# Designing a minibinder against a SAM-dependent carboxyl methyltransferase

The binder covers a surface made of β-strands, flanking helices and connecting loops, where nonpolar and charged side chains lie close together. This surface belongs to a SAM-dependent carboxyl methyltransferase from flowering plants (Mesangiospermae), and the sequence shown may be just one domain. All structures and binding effects here are computed, and only experiments could confirm them.

Target: MAKTSPPDVFEAYLKQFQRDFSAFLSSRSEEIIPAGRMVLTSLGRSIADPTSKDCRCLWELLAKSLLDMVAEGLVEAADIDSFNMPFYTPYKDEVKAMIQKEGSFNLDKLEFFEVNWDASDDDDDKHFVFDKYRSGKNVASSVRAATEPMLARHFGDTIIDKLFVRYADHVAAHLSLEKTKLFNMVISLTRK

Starting binder, 63 residues: PLSDVDFDDVDADEAFELLKQAKKNRRPAELIRAARRSESLRVFPRFGLPVFVPVEGWRGRRR

Backbone model:
């Protein structure tokens, strides 16, 4: 998506997000009666620019991990070339616009906030000791939970354990150098 | 923890706050695991790992 993607690949990701989110809303409108409600959470980015650092680092490290495995003979380079990273991280206005355009739901509220990549990292605890290997494992666990079905479908399930071992190491190295944040949204909707 | 919450029994404002706190309190993997156990809490992998709770007016499910 982010670091090495040409602009037309990013536009394709945006259009795919718009299609997927619109279809998601339409399907949920068939499951929820008028005046019924639902709450969503999503990753987001802090600025309108889709090439922002917010939406790149997490997925760039995954791409780097896959490239390591090509160098090791465990993944084919052609399989990376054919894999589009569908992990689009929307801006809050893009989400609001699609809710309005799809039309099945009223937006009640949306809160946007940042969190650390490692859920156990506590900026407010002065006794917290940073452990890059623990942080790398924690982030890898979260990303694996979200992405493994898609990765296994494309690359096969035999490489997934090693992929996330490498990913954990890359995350650990990254967080040793800078404390990058993730951004999240929580969204409340009411069916029209 | 989220595994103890029956999302069928909370209203939407409560669900909003619970999900916000779960994200802020460093529980993304636990949230995903809870979603896989719950009929009310779902994970859709295509657009940034959203978890949803259809807290009121769910046609296909009880409560």
């Amino acid at each position: 998506m982010a670091k090495t993607s040409p602009p037309d690949v990013f536009e394709a990701y945006l259009k795919q997000f718009q299609r997927d989110f619109s279809a998601f809303l339409s399907s949920r409108s068939e499951e929820i009666i008028p005046a019924g409600r639902m709450v969503l959470t999503s990753l987001g980015r802090s600025i309108a620019d889709p090439t922002s650092k917010d939406c790149r680092c997490l997925w760039e490290l995954l791409a780097k991990s896959l490239l390591d495995m090509v160098a090791e003979g465990l993944v084919e380079a052609a399989d990376i070339d054919s894999f589009n990273m569908p992990f689009y991280t929307p801006y809050k206005d893009e989400v609001k616009a699609m809710i309005q355009k799809e039309g099945s739901f009223n937006l009640d509220k949306l809160e946007f906030f940042e969190v650390n990549w490692d859920a156990s990292d506590d900026d407010d605890d002065k006794h917290f000791v940073f452990d890059k290997y623990r942080s790398g494992k924690n982030v890898a666990s979260s990303v694996r939970a979200a992405t493994e079905p898609m990765l296994a479908r494309h690359f096969g399930d035999t490489i997934i354990d090693k992929l996330f071992v490498r990913y954990a190491d890359h995350v650990a190295a990254h967080l040793s150098l800078e404390k990058t944040k993730l951004f999240n949204m929580v969204i409340s909707l009411t069916r029209k | 923890p989220l595994s103890d919450v029956d999302f069928d029994d909370v209203d939407a404002d409560e669900a909003f706050e619970l999900l916000k706190q779960a994200k802020k309190n460093r529980r993304p993997a636990e949230l995903i695991r809870a979603a896989r156990r719950s009929e009310s809490l779902r994970v859709f992998p295509r657009f940034g790992l959203p978890v949803f709770v259809p807290v009121e007016g769910w046609r296909g499910r009880r409560r």

Each trial edits the template, meaning the best binder so far. Edited residues always belong to the binder.

## Trial 1: p.Arg46Asp, p.Phe47Leu and p.Leu49Pro

Arg46, in the first strand, forms a salt bridge with target Asp20. Loop residue Phe47 rests against target Phe17, Asp20, Phe21 and Phe24, and Leu49, in the second strand, meets target Ala146.

The predicted effect is negative, so the template stays. The binder shifts: Asp46 loses the salt bridge, Leu47 lies against target Phe24 and Leu40, and Pro49 has no stable partner. Lost charge pairing and aromatic packing may both contribute.

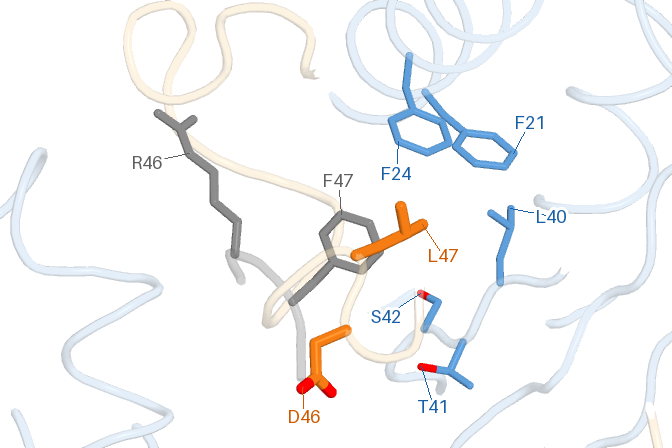
Edits p.Phe47Leu and p.Arg46Asp near target Phe21, Phe24 and Thr41, with the old binder overlaid on the new pose (old side chains gray, new ones orange, target residues blue). The close-ups each come from a single predicted structure, whose polar contacts are dashed; the discussion ignores those that don't recur across predictions.

## Trial 2: p.Arg26Gly

Arg26, in the loop between the binder's helices, only grazes target Ala119.

The edit is predicted to improve binding and enters the template. Gly26 also just grazes Ala119. Elsewhere, binder Phe44 gains contact with target Arg28, while binder Val51 loses its hydrogen bonds to target Thr41. Glycine's flexibility may let the binder settle differently, but the local contacts do not explain the gain.

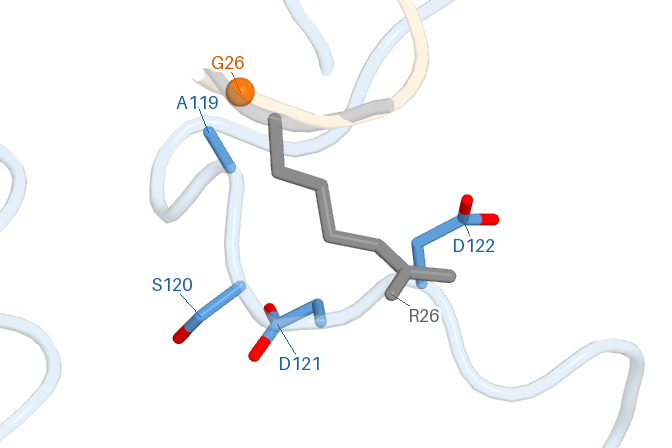
Edit p.Arg26Gly beside target Ala119, Ser120, Asp121 and Asp122.

## Trial 3: p.Pro54Phe

Pro54, in the second strand, leans on target Arg37.

Phenylalanine comes out ahead in the prediction and is kept. Phe54 packs against target Val39 and hydrogen-bonds to it backbone to backbone, while binder Phe52 pairs with target Thr41. Proline lacks a backbone NH, so replacing it probably lets this strand pair better with the target's.

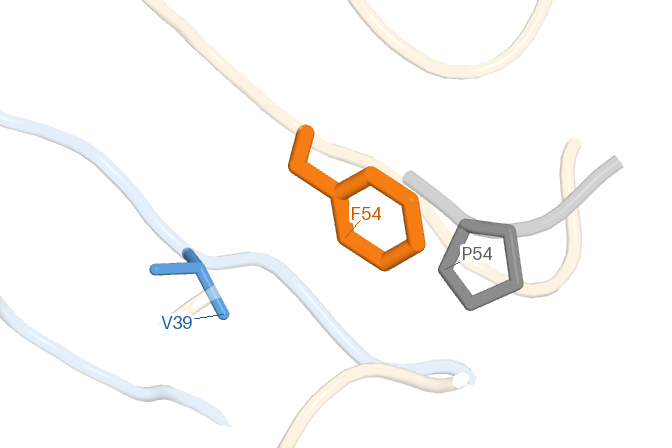
Edit p.Pro54Phe beside target Val39, with the old binder overlaid on the new pose.

## Trial 4: p.Lys23Arg

Lys23, in the first helix, lies against target Thr41 and Phe113.

The prediction is essentially unchanged, and the template stays. Arg23 keeps these contacts and adds a hydrogen bond to target Asn184, which alone is apparently too little to matter.

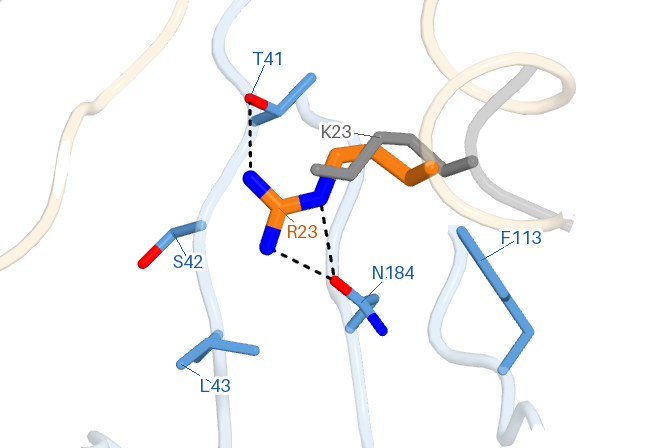
Edit p.Lys23Arg among target Thr41, Phe113 and Asn184.

## Trial 5: p.Phe44Tyr

Phe44, in the first strand, contacts target Phe24 and Arg28.

The variant ranks about level and is set aside. Tyr44 has the same partners, suggesting that the shared ring does the work.

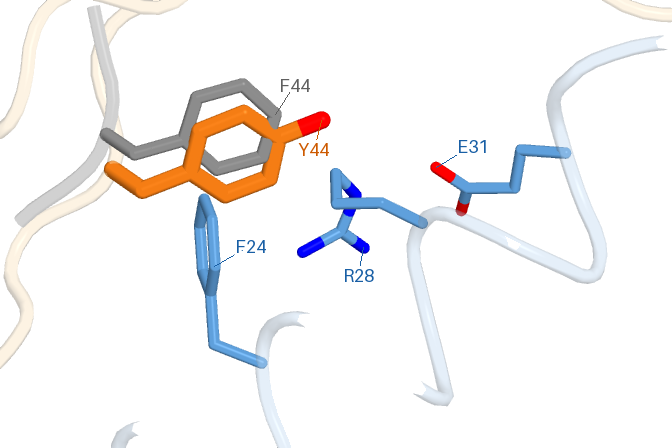
Edit p.Phe44Tyr near target Phe24, Arg28 and Glu31.

## Trial 6: p.Lys23Arg, p.Pro28Ile and p.Phe44Tyr

Lys23 meets target Thr41 and Phe113, and Phe44 meets target Phe24 and Arg28. Pro28, in the second helix, only brushes target Ser142.

The combination brings a predicted gain, and all three edits join the template. Arg23 hydrogen-bonds to target Thr41 and Asn184, Ile28 covers target Ala145 and Ala146, and Tyr44 hydrogen-bonds to target Arg28. Isoleucine plausibly suits the small nonpolar alanines. However, p.Pro28Ile is untested alone, so it may depend on the other edits, each neutral by itself.

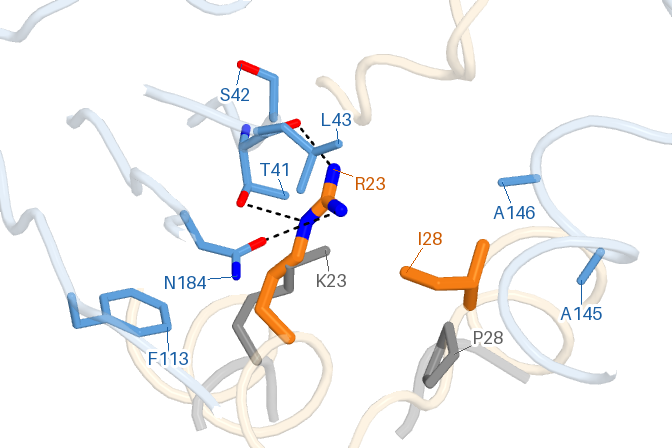
Edits p.Lys23Arg and p.Pro28Ile with target Thr41, Phe113, Ala145, Ala146 and Asn184.

## Trial 7: p.Ile32Val

Binder Ile32, in the second helix, rests on target Ala145.

Predicted binding holds steady, and the template remains. The shorter valine hardly reaches Ala145, so this contact seems to contribute little.

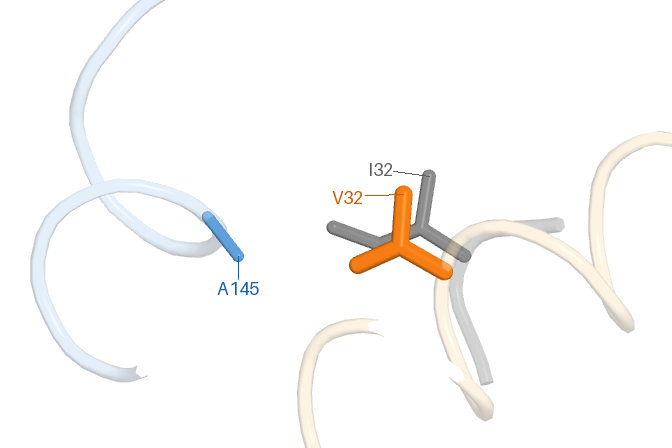
Edit p.Ile32Val beside target Ala145.

## Trial 8: p.Asn25Arg

Asn25 ends the first helix and skims target Ala119.

The predicted effect is neutral, and the edit is dropped. Arg25 also just skims Ala119, apparently finding no partner for its charge.

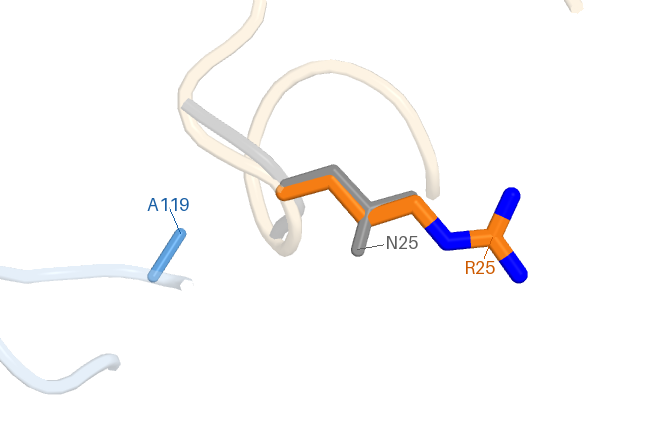
Edit p.Asn25Arg near target Ala119.

## Trial 9: p.Tyr44Trp

Tyr44 packs against target Phe24 and Arg28 and hydrogen-bonds to the latter.

Tryptophan ranks about the same, so tyrosine stays. Trp44 keeps the packing without the hydrogen bond, suggesting that several aromatic side chains can serve here.

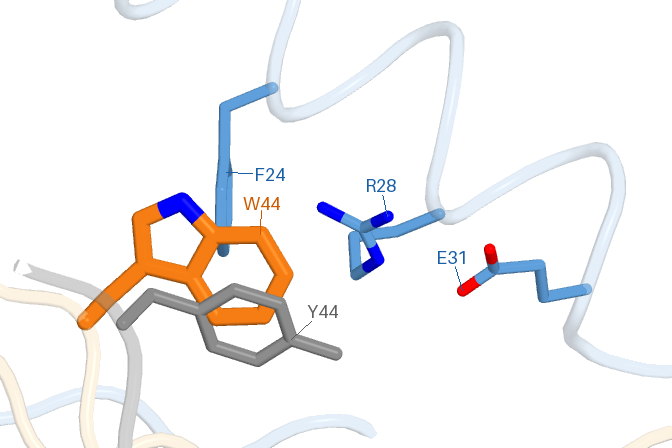
Edit p.Tyr44Trp near target Phe24, Arg28 and Glu31.

## Trial 10: p.Arg23Lys, p.Gly26Pro and p.Tyr44Phe

Arg23 hydrogen-bonds to target Thr41 and Asn184, the Gly26 backbone to target Ser142, and Tyr44 to target Arg28.

This variant comes out behind in the prediction and is discarded. All those hydrogen bonds disappear: Lys23 retains only target Phe113, Pro26 rests on target Ala119, and Phe44 keeps its packing. Lost polar contacts and a stiffer loop are plausible causes that cannot be separated here.

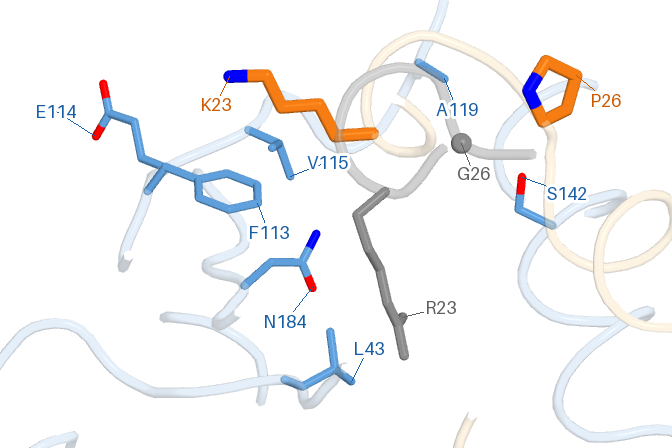
Edits p.Arg23Lys and p.Gly26Pro near target Phe113, Ala119, Ser142 and Asn184.

## Trial 11: p.Phe47Leu

Phe47 now sits against target Phe17 and Asp20.

There is no clear predicted change, and the template stands. Leu47 makes only glancing contacts, including target Asp20 and Tyr88, so the ring seems dispensable in this template.

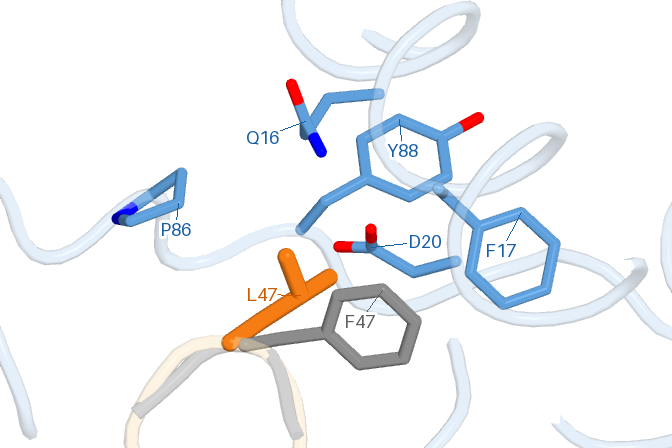
Edit p.Phe47Leu among target Phe17, Asp20, Pro86 and Tyr88.

## Trial 12: p.Trp58Phe

Trp58, in the loop after the second strand, covers target Glu31 and Ile32.

The two designs tie in the prediction, and tryptophan is retained. Phe58 keeps only Glu31, while binder Arg42 gains a salt bridge to that glutamate, perhaps offsetting the smaller ring.

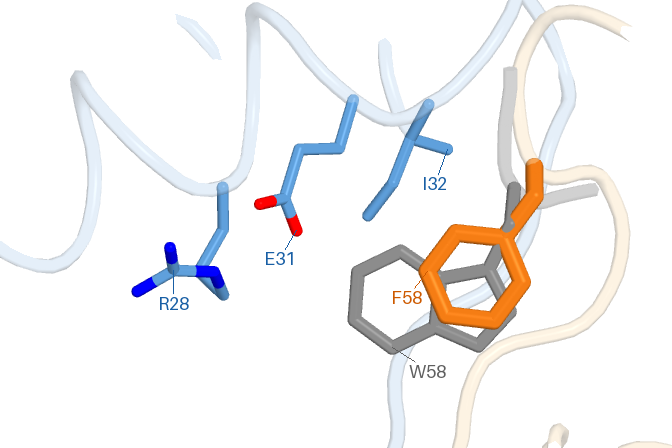
Edit p.Trp58Phe near target Arg28, Glu31 and Ile32.

## Trial 13: p.Arg46Asp, p.Phe47Leu and p.Leu49Pro

In the current template, Arg46 pairs with target Asp20 but lies near the like-charged target Arg28. Phe47 contacts target Phe17 and Asp20, and Leu49 reaches target Trp59 and Phe87.

The variant ranks about even and is not adopted. Asp46 loses the salt bridge, Leu47 meets target Asp20, Phe21 and Phe24, and Pro49 still touches target Trp59. The same edits bring a predicted loss in trial 1, so the interface may now depend less on this segment.

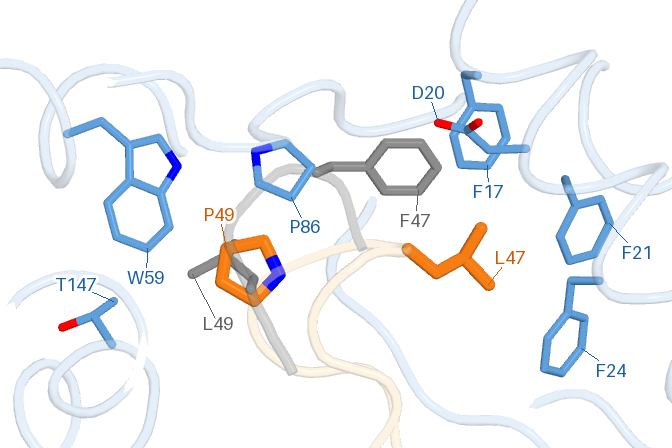
Edits p.Phe47Leu and p.Leu49Pro near target Phe21, Phe24 and Trp59, with the old binder overlaid on the new pose.

## Trial 14: p.Ala12Phe

Ala12, in the first helix, touches target Arg37.

Predicted binding is much the same, so alanine stays. Phe12 also reaches target Met38, Val39 and Ser188, but binder Phe54 loses its packing against Val39. The ring may simply trade one contact for another.

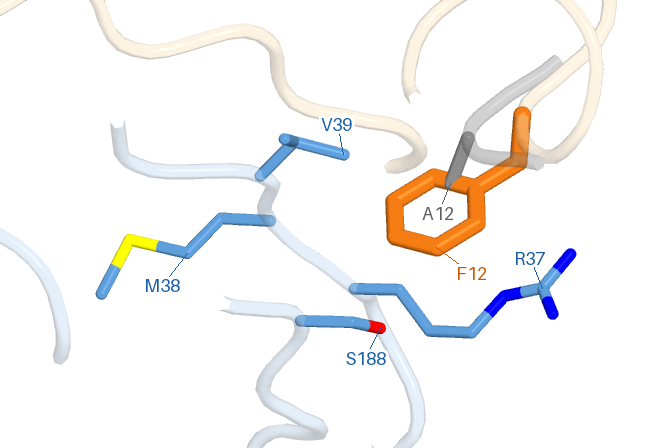
Edit p.Ala12Phe among target Arg37, Met38, Val39 and Ser188.

## Trial 15: p.Val51Ile

Val51, in the second strand, lies against target Ser42.

The edit leaves the prediction level and is not kept. Ile51 has the same partner, and its extra carbon appears to add nothing useful.

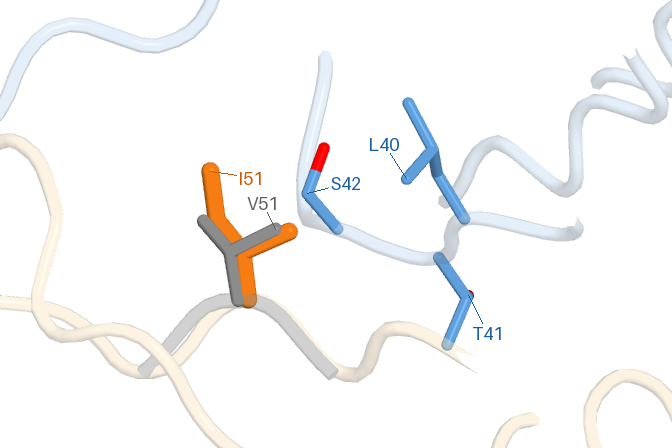
Edit p.Val51Ile beside target Leu40, Thr41 and Ser42.

## Trial 16: p.Asp13Trp, p.Ile28Ala and p.Glu56Asp

Asp13, in the first helix, forms a salt bridge with target Arg37, and Glu56, in the second strand, pairs with that residue's backbone. Ile28 covers target Ala145 and Ala146.

These edits are predicted to impair binding, and the template stays. Asp56 preserves the backbone bond, but neither Trp13 nor Ala28 holds a lasting contact. The lost salt bridge and packing may matter together, though each also vanishes in neutral trials.

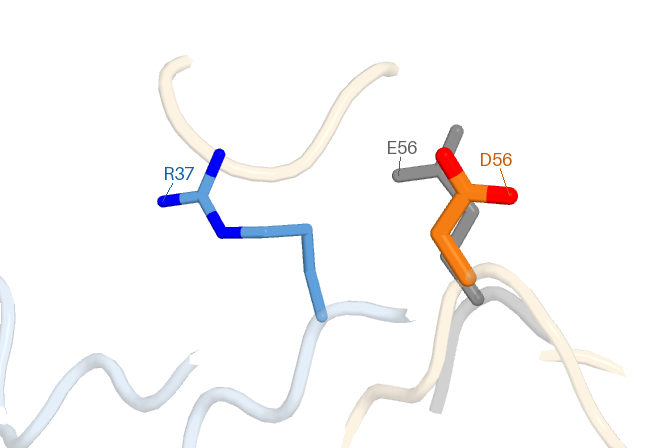
Edit p.Glu56Asp beside target Arg37.

## Trial 17: p.Val53Pro

Val53, midway along the second strand, packs against target Phe24 and Met38.

Proline ranks worse and is rejected. Pro53 keeps both partners, so its own contacts do not explain the predicted loss. Its constrained backbone and missing NH probably suit the middle of this strand poorly.

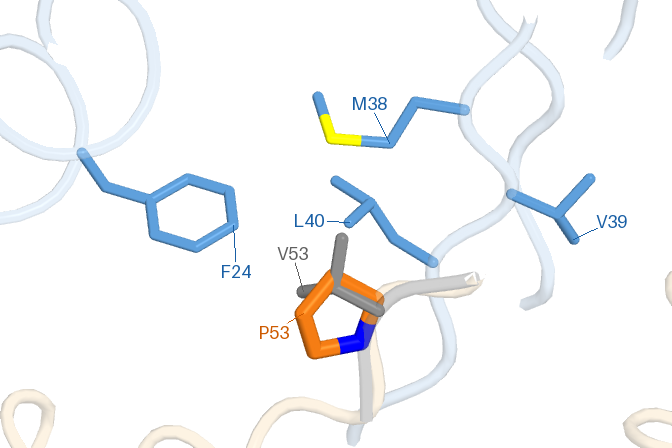
Edit p.Val53Pro near target Phe24, Met38, Val39 and Leu40.

## The resulting design

The best design comes from trial 6 and carries p.Lys23Arg, p.Arg26Gly, p.Pro28Ile, p.Phe44Tyr and p.Pro54Phe. It ranks far better than the start, and its interface is predicted with confidence.

Final binder: PLSDVDFDDVDADEAFELLKQARKNGRIAELIRAARRSESLRVYPRFGLPVFVFVEGWRGRRR

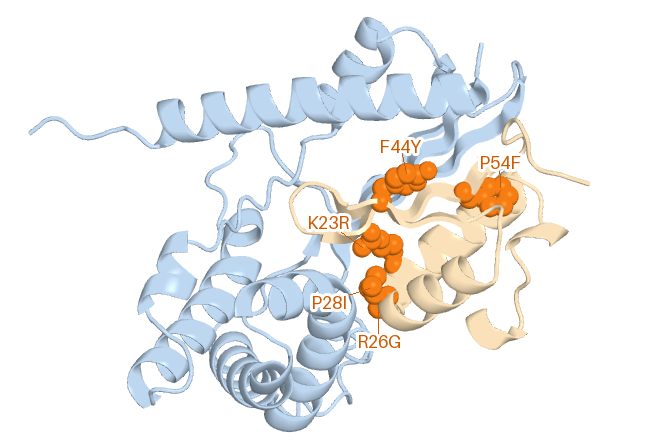
The final complex, with the target pale blue, the binder pale orange and the side chains that differ from the start as orange spheres.

## What the predictions favor

The predictions favor a binder strand that pairs with the target's sheet, with binder Phe52, Phe54 and Glu56 bonding to the backbone of target Thr41, Val39 and Arg37. Nonpolar side chains at binder positions 53 to 55 cover target Phe24, Met38 and Val39. Proline is best avoided at positions 53 and 54.

On the first helix, binder Phe16 lies across target Val39 and Val186, while binder Asp13 and Lys20 complement the charges of target Arg37 and Glu111. None of these three is tested alone.

Glycine is favored over arginine at binder position 26. Binder Arg23, Ile28 and Tyr44 are favored as a set, supplying hydrogen bonds to target Thr41 and Asn184, nonpolar cover for target Ala145 and Ala146, and a ring against target Phe24 and Arg28. Removing several polar or packing contacts at once risks a predicted loss, and extra bulk at binder positions 12, 25, 44 or 51 brings no predicted gain.